# Varying an antibody Fv against the putative carnobacteriocin-BM1 immunity protein

The target is the putative carnobacteriocin-BM1 immunity protein from Carnobacterium.

Target sequence: MIKDEKINKIYALVKSALDNTDVKNDKKLSLLLMRIQETSINGELFYDYKKELQPAISMYSIQHNFRVPDDLVKLLALVQTPKAWSGF

Starting Fv, numbered sequentially along each chain: VH: EVQLVQSGAEVKKPGSSVKVSCKASGYTFSDLVLSWVRQAPGQGLEWMGVINPSRGITNYAQKFQGRVTITADESTSTAYMELSSLRSEDTAVYYCARLNREGGGTFDYWGQGTLVTVSS VL: NFMLTQPHSVSESPGKTVTISCTRSSGSIEDDYVQWYQQRPGSAPTTVIYENDERPSGVPDRFSGSIDSSSNSASLTISGLKTEDEADYYCQSLFTLTVISVFGGGTKLTVL

The predicted pose of the binder on its target:
């Protein structure tokens, strides 16, 4: 996946995820998603979101009956490959 | 200091049930999830399930679905694991362990273990 | 729903280096953090590595962890082997979305 396509996908997934009320109400997760959204607009995705995003999504899962919105599932899958910093 | 203190060893007959307790101290019980992990003699660690104590919500390993029930009592900071329809292969040490999501999903504190022996 | 496969046993002499592998059967090793536990006979496991390569306080720096995407595996490396390192070692991953944990089958380390 080329860098611009990856950045655009991340921005779209974050924007859609933040439309979910349960996601908005999760303070830690929503703040992290807003930071990811802002860096995506600036074209800057060089940041290890795995160490922040994985724990935040697991905590959300714990608090929501072990269920996670599909946009967050896709986002996690997209950012879990830090190889080829070209995608980030 | 975080502690997980389990109930004592049990000897059970096949077909019966066992309920093991795990009393937590040194942290806010409802803040973190607890898992149960067993280990048969000479064998490896086998994850059984997890509970969110604040809501009593559980997720179980497929192998134990239908036989295991994990519960929690917030007023006593105690989790319980009940395994029904016991067989000799259920002879094992049963551990409770606290999940630390900030550490990538590590079990940072373990109970001392409870030996359950199933024999006729 | 994946399995973690470890060698049944490994052995090496004091002062040498040993590597214990942990191979993931499906999905990428990069998808979920790998932890490593040491277990001595009669004791509960203790963490020696978490988040692929982090050491808890009190664990000597001769313990190190890594992952390798090409072999879809994690490794625990113990250098400067000491006789007290003789124990069983388990890898573990937590499935992020469902909080399900998977343990490897365990590896008996013998220090000869």

All structures and outcomes here are computed predictions, so experiments might show something different.

## Variant 1: light 52

Q: What does glutamine in place of light Asn52, in CDR-L2, do to affinity?

A: It lowers predicted affinity. The asparagine has no lasting contact with the target, and the variant cannot be placed reliably, so contacts do not explain the drop. The starting design remains the incumbent, the best so far.

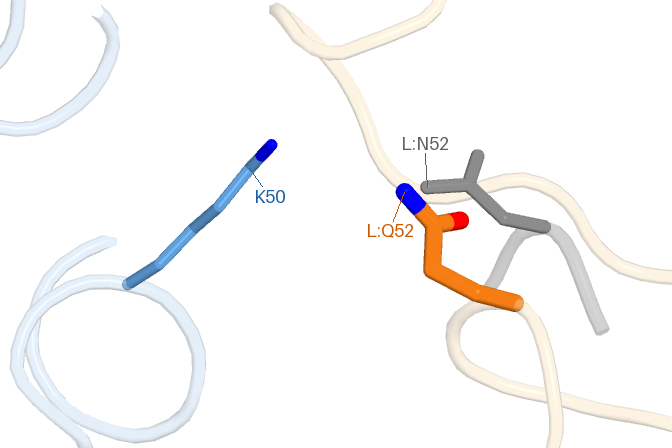
Glutamine in place of light Asn52 near target Lys50, with the old side chain gray, the new one orange and the target blue. Dashes in these pictures mark polar contacts in a single prediction; the text counts only contacts that most of the models share.

## Variant 2: heavy 57

Q: Is asparagine in place of heavy Ile57 beneficial, detrimental or neutral?

A: Highly beneficial, by prediction. Both residues rest against target Asn65 and Phe66 from CDR-H2, but asparagine adds a hydrogen bond to the backbone of target Ile62. A hydrocarbon side chain cannot make that bond, which probably explains the gain, even as light Tyr33 loses touch with target Lys50. This becomes the incumbent.

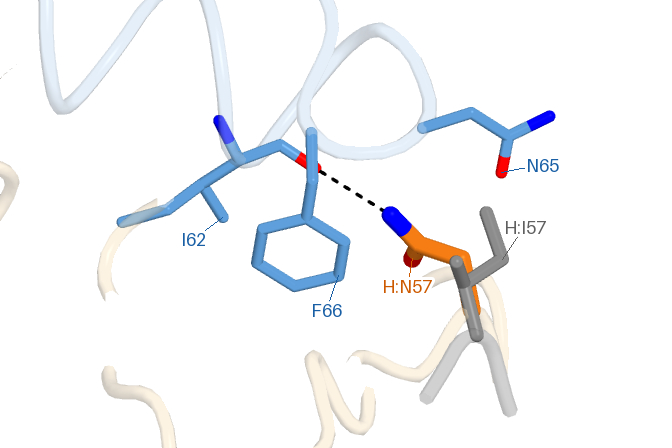
Asparagine in place of heavy Ile57, with target Ile62, Asn65 and Phe66.

## Variant 3: heavy 52 and light 51

Q: What's the verdict on leucine in place of heavy Asn52, with tryptophan in place of light Glu51?

A: Favourable: predicted binding improves. Leucine gives up a hydrogen bond to the backbone of target Ile62 but spreads across target Met59, Ile62 and Gln63. Nearby, heavy Asn57 gains a bond to the backbone of target Gln63. Tryptophan leans on target Lys51, where glutamate had no stable partner. Broader packing may be the reason, though neither change is isolated. Both carry forward.

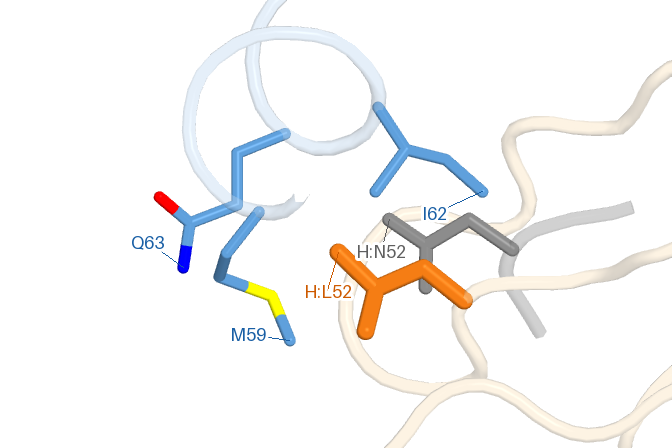
Leucine in place of heavy Asn52, with target Met59, Ile62 and Gln63.

## Variant 4: heavy 59 and 101

Q: With aspartate in place of heavy Asn59 and glutamate in place of heavy Arg101, would the Fv bind better or worse than the incumbent?

A: Far worse, as modelled. Heavy 59 still meets target Phe66, and heavy 101, in CDR-H3, still only grazes target Lys28. However, heavy Val50 and Asn57 stop packing against target Ile62. The added negative charge may unsettle the interface, but either change could be responsible. Neither is kept.

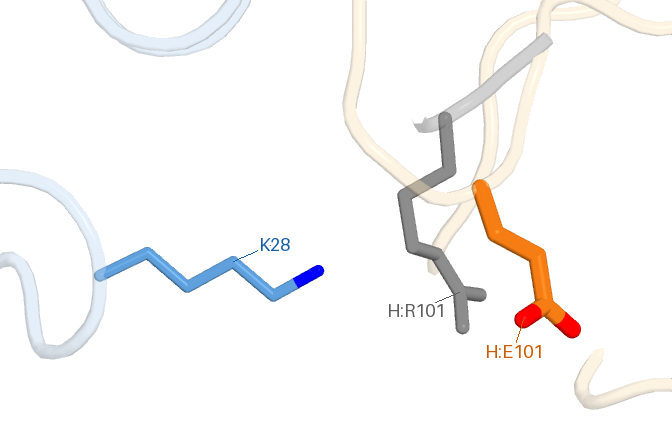
Glutamate in place of heavy Arg101, with target Lys28.

## Variant 5: heavy 52 and light 31

Q: How would tyrosine in place of heavy Leu52 and threonine in place of light Asp31 alter engagement with the target?

A: Predicted engagement stays about level. Tyrosine hydrogen-bonds to target Gln63 but loses leucine's contact with target Met59. In CDR-L1, threonine keeps the backbone bond to target Gln80 and adds one to target Lys50. Gains and losses may cancel, and the incumbent stays.

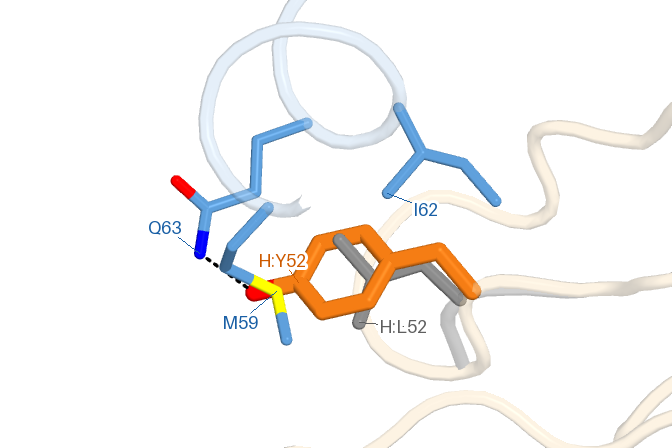
Tyrosine in place of heavy Leu52, with target Met59, Ile62 and Gln63.

## Variant 6: light 53 and 95

Q: Good or bad for binding: serine in place of light Asp53, with valine in place of light Phe95?

A: Neither, the prediction says. The old residues only brush target Lys51 and Ser58 respectively, and their smaller replacements make no persistent contact. There seems to be little to lose here. Neither change is kept.

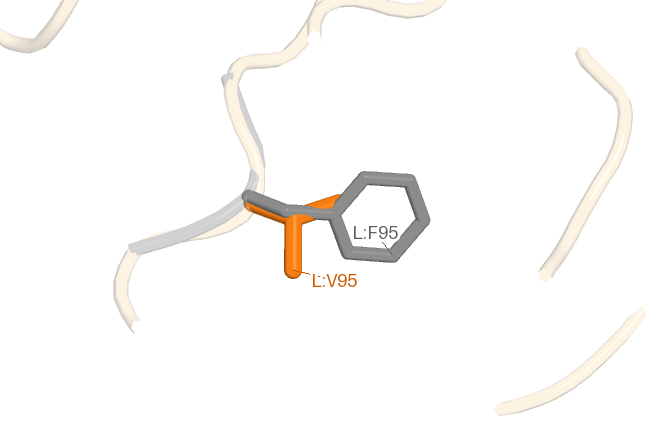
Valine in place of light Phe95, with no target residue close enough to draw.

## Variant 7: light 96 and 98

Q: What do alanine in place of light Thr96 and glycine in place of light Thr98 do to affinity?

A: They lower predicted affinity sharply. In the incumbent, light Thr96 nestles among target Gln54, Ile57, Ser58 and Leu76, hydrogen-bonding as well as packing, while light Thr98 merely skims target Phe66. The variant's placement is too uncertain to read. Alanine may underfill the site and glycine may loosen CDR-L3, and both are dropped.

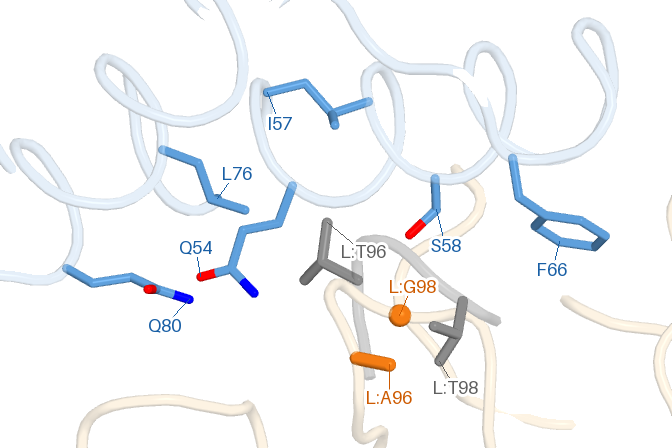
Alanine and glycine in place of light Thr96 and Thr98, laid onto the earlier pose beside target Gln54, Ile57, Ser58, Phe66 and Leu76.

## Variant 8: heavy 101 and light 51

Q: Which label fits isoleucine in place of heavy Arg101, with glutamate in place of light Trp51: beneficial, detrimental or neutral?

A: Beneficial, as computed. Where arginine hardly reached the target, isoleucine settles onto target Pro55, Ser58 and Met59, a helical patch that plausibly suits a compact hydrophobic group. The restored glutamate forms a salt bridge with target Lys51, taking over from light Glu54. Either change could be helping, and both enter the incumbent.

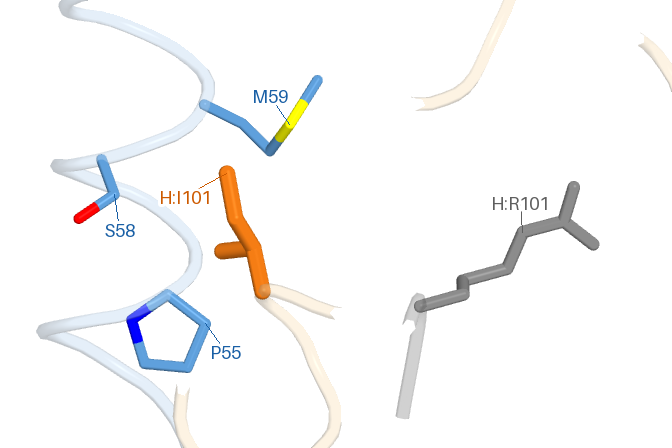
Isoleucine in place of heavy Arg101 beside target Pro55, Ser58 and Met59, with the old binder laid onto the new pose.

## Variant 9: heavy 58 and 102

Q: What's the verdict on histidine in place of heavy Thr58, plus tyrosine in place of heavy Glu102?

A: Neutral, with predicted binding about unchanged. Heavy 58 stays at the fringe of target Asn65 and Phe66. Tyrosine trades a salt bridge with target Lys28 for packing against that lysine and target Pro55 and Met59, apparently an even exchange. The incumbent holds.

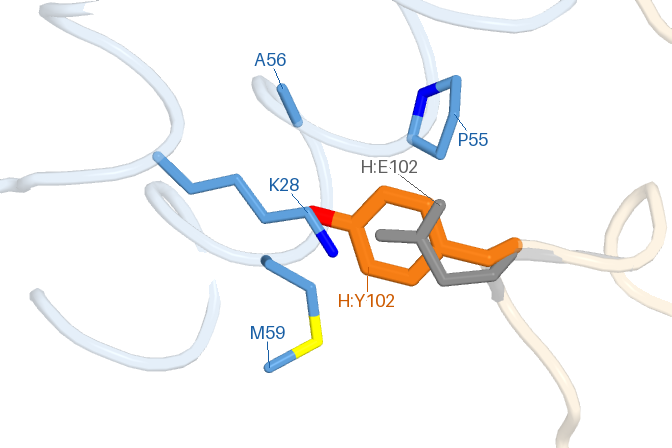
Tyrosine in place of heavy Glu102, with target Lys28, Pro55, Ala56 and Met59.

## Variant 10: heavy 33 and 58

Q: Would the variant with asparagine in place of both heavy Val33 and heavy Thr58 bind the target better or worse than the incumbent?

A: Neither; expected binding is about the same. In CDR-H1, asparagine lies against target Ile62 just as valine does, suggesting that this contact tolerates a small polar group. Heavy 58 remains peripheral, and neither change carries forward.

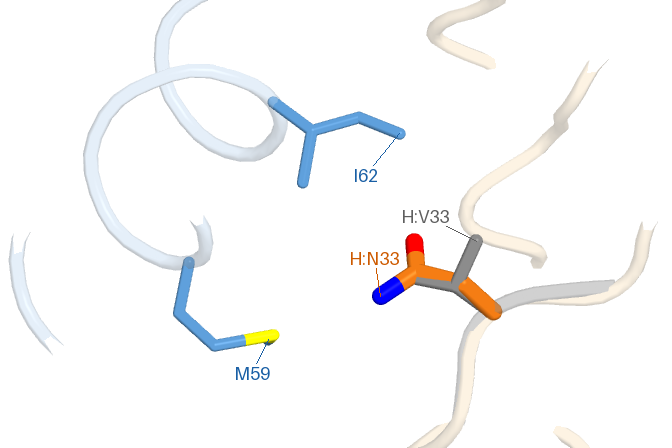
Asparagine in place of heavy Val33, with target Met59 and Ile62.

## Variant 11: light 31 and 96

Q: How would serine in place of light Asp31 and leucine in place of light Thr96 affect engagement?

A: They weaken modelled engagement. Serine keeps a backbone bond to target Gln54 but lets go of target Gln80. Leucine loses threonine's hydrogen bond to target Gln54 and its contact with target Ile57. The longer side chain may fit poorly, although serine could share the blame. Both are discarded.

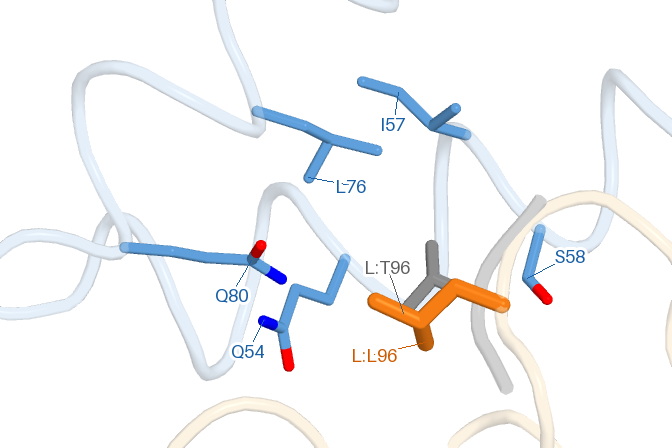
Leucine in place of light Thr96, with target Gln54, Ile57, Ser58, Leu76 and Gln80.

## Variant 12: heavy 101 and light 30

Q: Good or bad for binding: arginine in place of heavy Ile101, with aspartate in place of light Glu30?

A: Bad, by prediction. Arginine gives up the packing against target Pro55, Ser58 and Met59, whereas light 30 keeps its backbone bond to target Lys50. That makes losing isoleucine the likelier cause, and the returning salt bridge between light Glu54 and target Lys51 does not compensate. The incumbent stands.

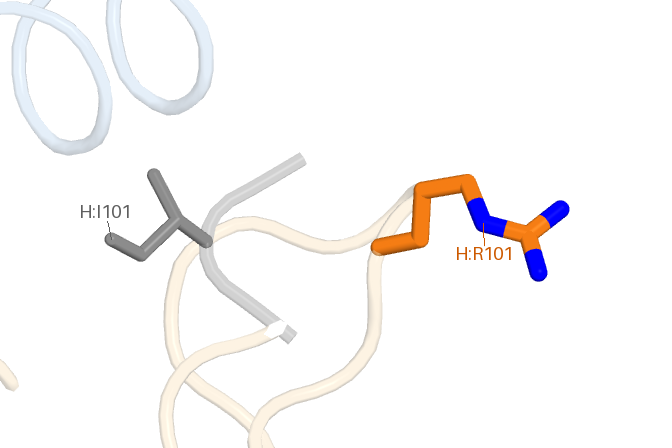
Arginine in place of heavy Ile101, with the old binder laid onto the new pose and no target residue near enough to draw.

## Variant 13: heavy 103

Q: What does arginine in place of heavy Gly103 do to affinity?

A: It leaves predicted affinity about where it was. Neither residue holds a contact with the target from this spot in CDR-H3. The salt bridge between light Glu51 and target Lys51 disappears without evident cost, hinting that it is dispensable. Glycine stays.

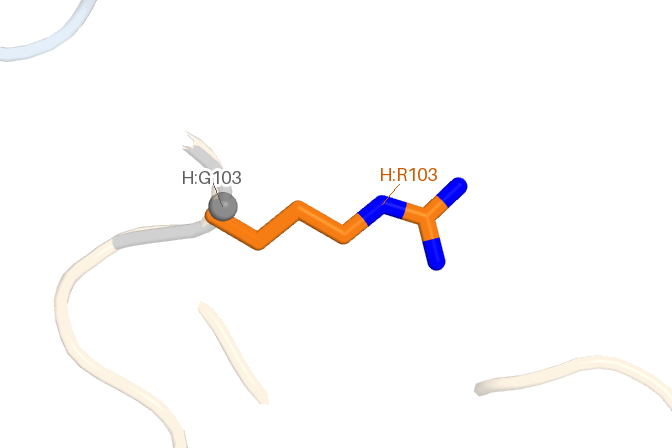
Arginine in place of heavy Gly103, with no target residue within drawing range.

## Variant 14: light 51 and 98

Q: Is alanine in place of light Glu51, with isoleucine in place of light Thr98, beneficial, detrimental or neutral?

A: Detrimental, as modelled. Alanine cannot form the salt bridge with target Lys51, and isoleucine makes only glancing contact with target Ser61 and Phe66. Since variant 13 loses the same bridge harmlessly, the contacts do not fully explain this decline. Neither change survives.

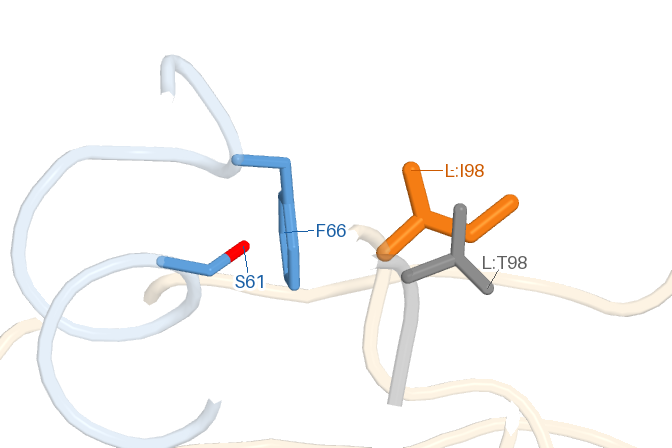
Isoleucine in place of light Thr98, with target Ser61 and Phe66.

## Variant 15: heavy 52 and light 94

Q: What's the verdict on asparagine in place of heavy Leu52, alongside aspartate in place of light Leu94?

A: Unfavourable, with weaker predicted binding. Asparagine regains its bond to the backbone of target Ile62, but heavy 52 and heavy Asn57 both lose hold of target Gln63, undoing gains from variant 3. Aspartate forfeits a faint contact with target Ser58, and its charge may be unwelcome in CDR-L3. Either could hurt, and the incumbent remains.

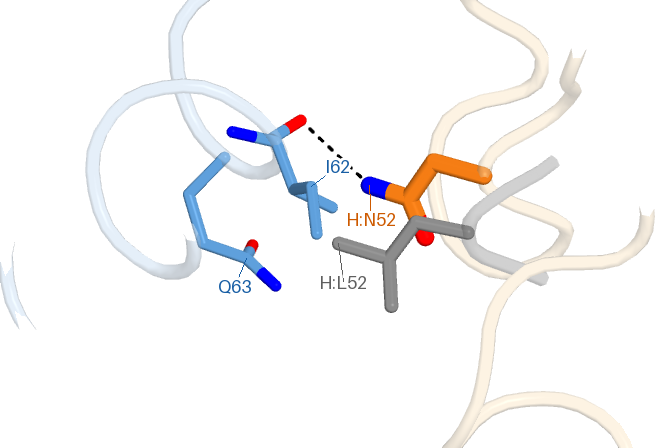
Asparagine in place of heavy Leu52, with target Ile62 and Gln63.

## Variant 16: light 32 and 96

Q: Would asparagine in place of light Asp32 and valine in place of light Thr96 give better or worse binding than the incumbent?

A: About the same, in the prediction. Both positions lose hydrogen bonds to target Gln54, yet valine preserves the packing against target Gln54, Ile57 and Leu76 and the backbone bond to target Ser58. Valine shares threonine's branched shape, so fit seems to matter more here than the hydroxyl. The incumbent is retained.

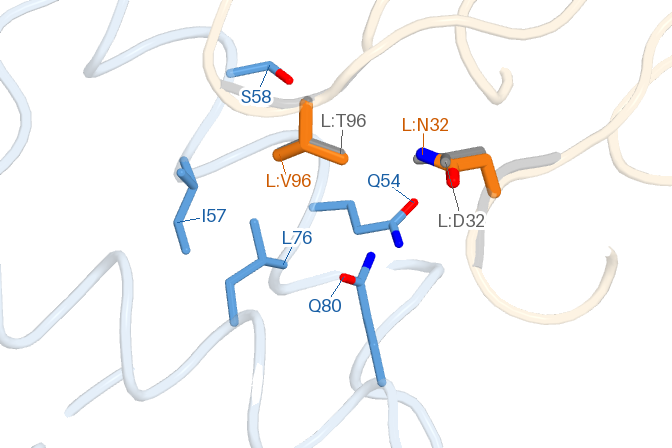
Valine in place of light Thr96 and asparagine in place of light Asp32, with target Gln54, Ile57, Ser58 and Leu76.

## Variant 17: heavy 31 and 55

Q: How would tyrosine in place of heavy Asp31 and leucine in place of heavy Arg55 shift engagement?

A: Computed engagement hardly moves. Heavy 31 loses only a marginal contact with target Met59. Leucine still lies against target Gln63, though without arginine's hydrogen bond to that backbone, so the bond looks optional. Neither change is adopted.

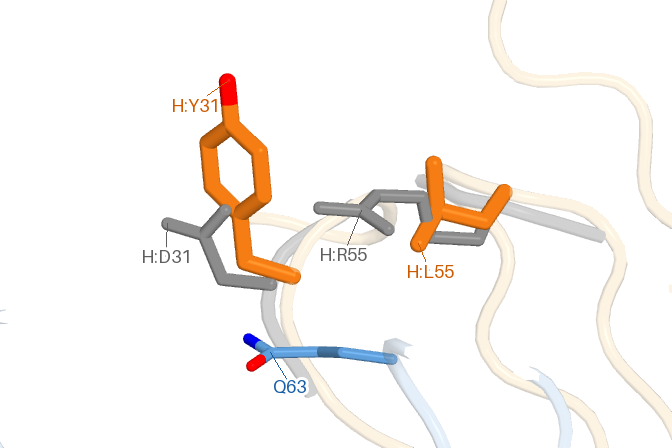
Leucine in place of heavy Arg55 and tyrosine in place of heavy Asp31, with target Gln63.

## Variant 18: heavy 50 and light 98

Q: Good or bad for binding: tryptophan in place of both heavy Val50 and light Thr98?

A: Very bad, by prediction. Both rings reach target Phe66, but heavy Val33 and Asn57 no longer pack against target Ile62, and heavy Leu52 leaves target Gln63. The added bulk probably pushes neighbouring residues off the target, though neither tryptophan is tested alone. Both are dropped.

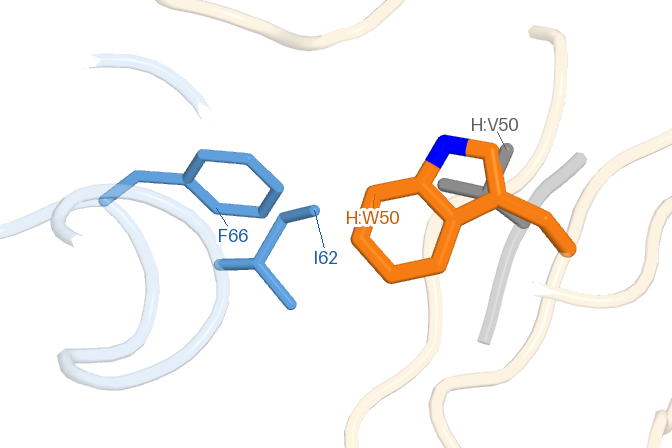
Tryptophan in place of heavy Val50, with target Ile62 and Phe66.

## What this target wants from a binder

The best design overall is variant 8, which has a confidently modelled interface and ranks far above the start in predicted binding. It carries leucine in place of heavy Asn52, asparagine in place of heavy Ile57 and isoleucine in place of heavy Arg101. The light chain ends as it began.

Final sequence: VH: EVQLVQSGAEVKKPGSSVKVSCKASGYTFSDLVLSWVRQAPGQGLEWMGVILPSRGNTNYAQKFQGRVTITADESTSTAYMELSSLRSEDTAVYYCARLNIEGGGTFDYWGQGTLVTVSS VL: NFMLTQPHSVSESPGKTVTISCTRSSGSIEDDYVQWYQQRPGSAPTTVIYENDERPSGVPDRFSGSIDSSSNSASLTISGLKTEDEADYYCQSLFTLTVISVFGGGTKLTVL

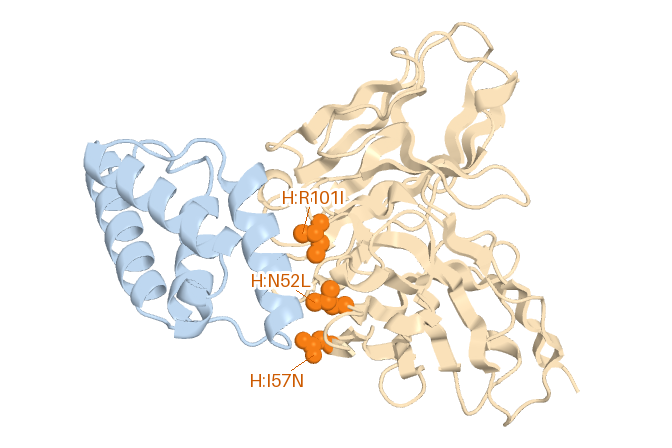
The final complex, with the target pale blue, the binder pale orange and the side chains that differ from the start as orange spheres.

On the heavy chain, the predictions favour close packing around target Ile62 and Gln63, combined with hydrogen bonds to their backbone. Asparagine at heavy 57 has the clearest support, since its gain comes from a single change. Hydrophobic side chains appear to suit heavy 52 and heavy 101, where isoleucine covers target Pro55, Ser58 and Met59, although that evidence comes from paired changes.

On the light chain, the predictions favour a small branched residue at 96, threonine or valine, against target Gln54, Ile57 and Leu76. Light Leu97, never varied, extends that packing, while the CDR-L1 backbone bonds to target Lys50, Gln54 and Gln80. Individual salt bridges look less important than fit.

The combinations to avoid most, by prediction, are alanine and glycine at light 96 and 98, acidic residues at heavy 59 and 101, and tryptophans at heavy 50 and light 98.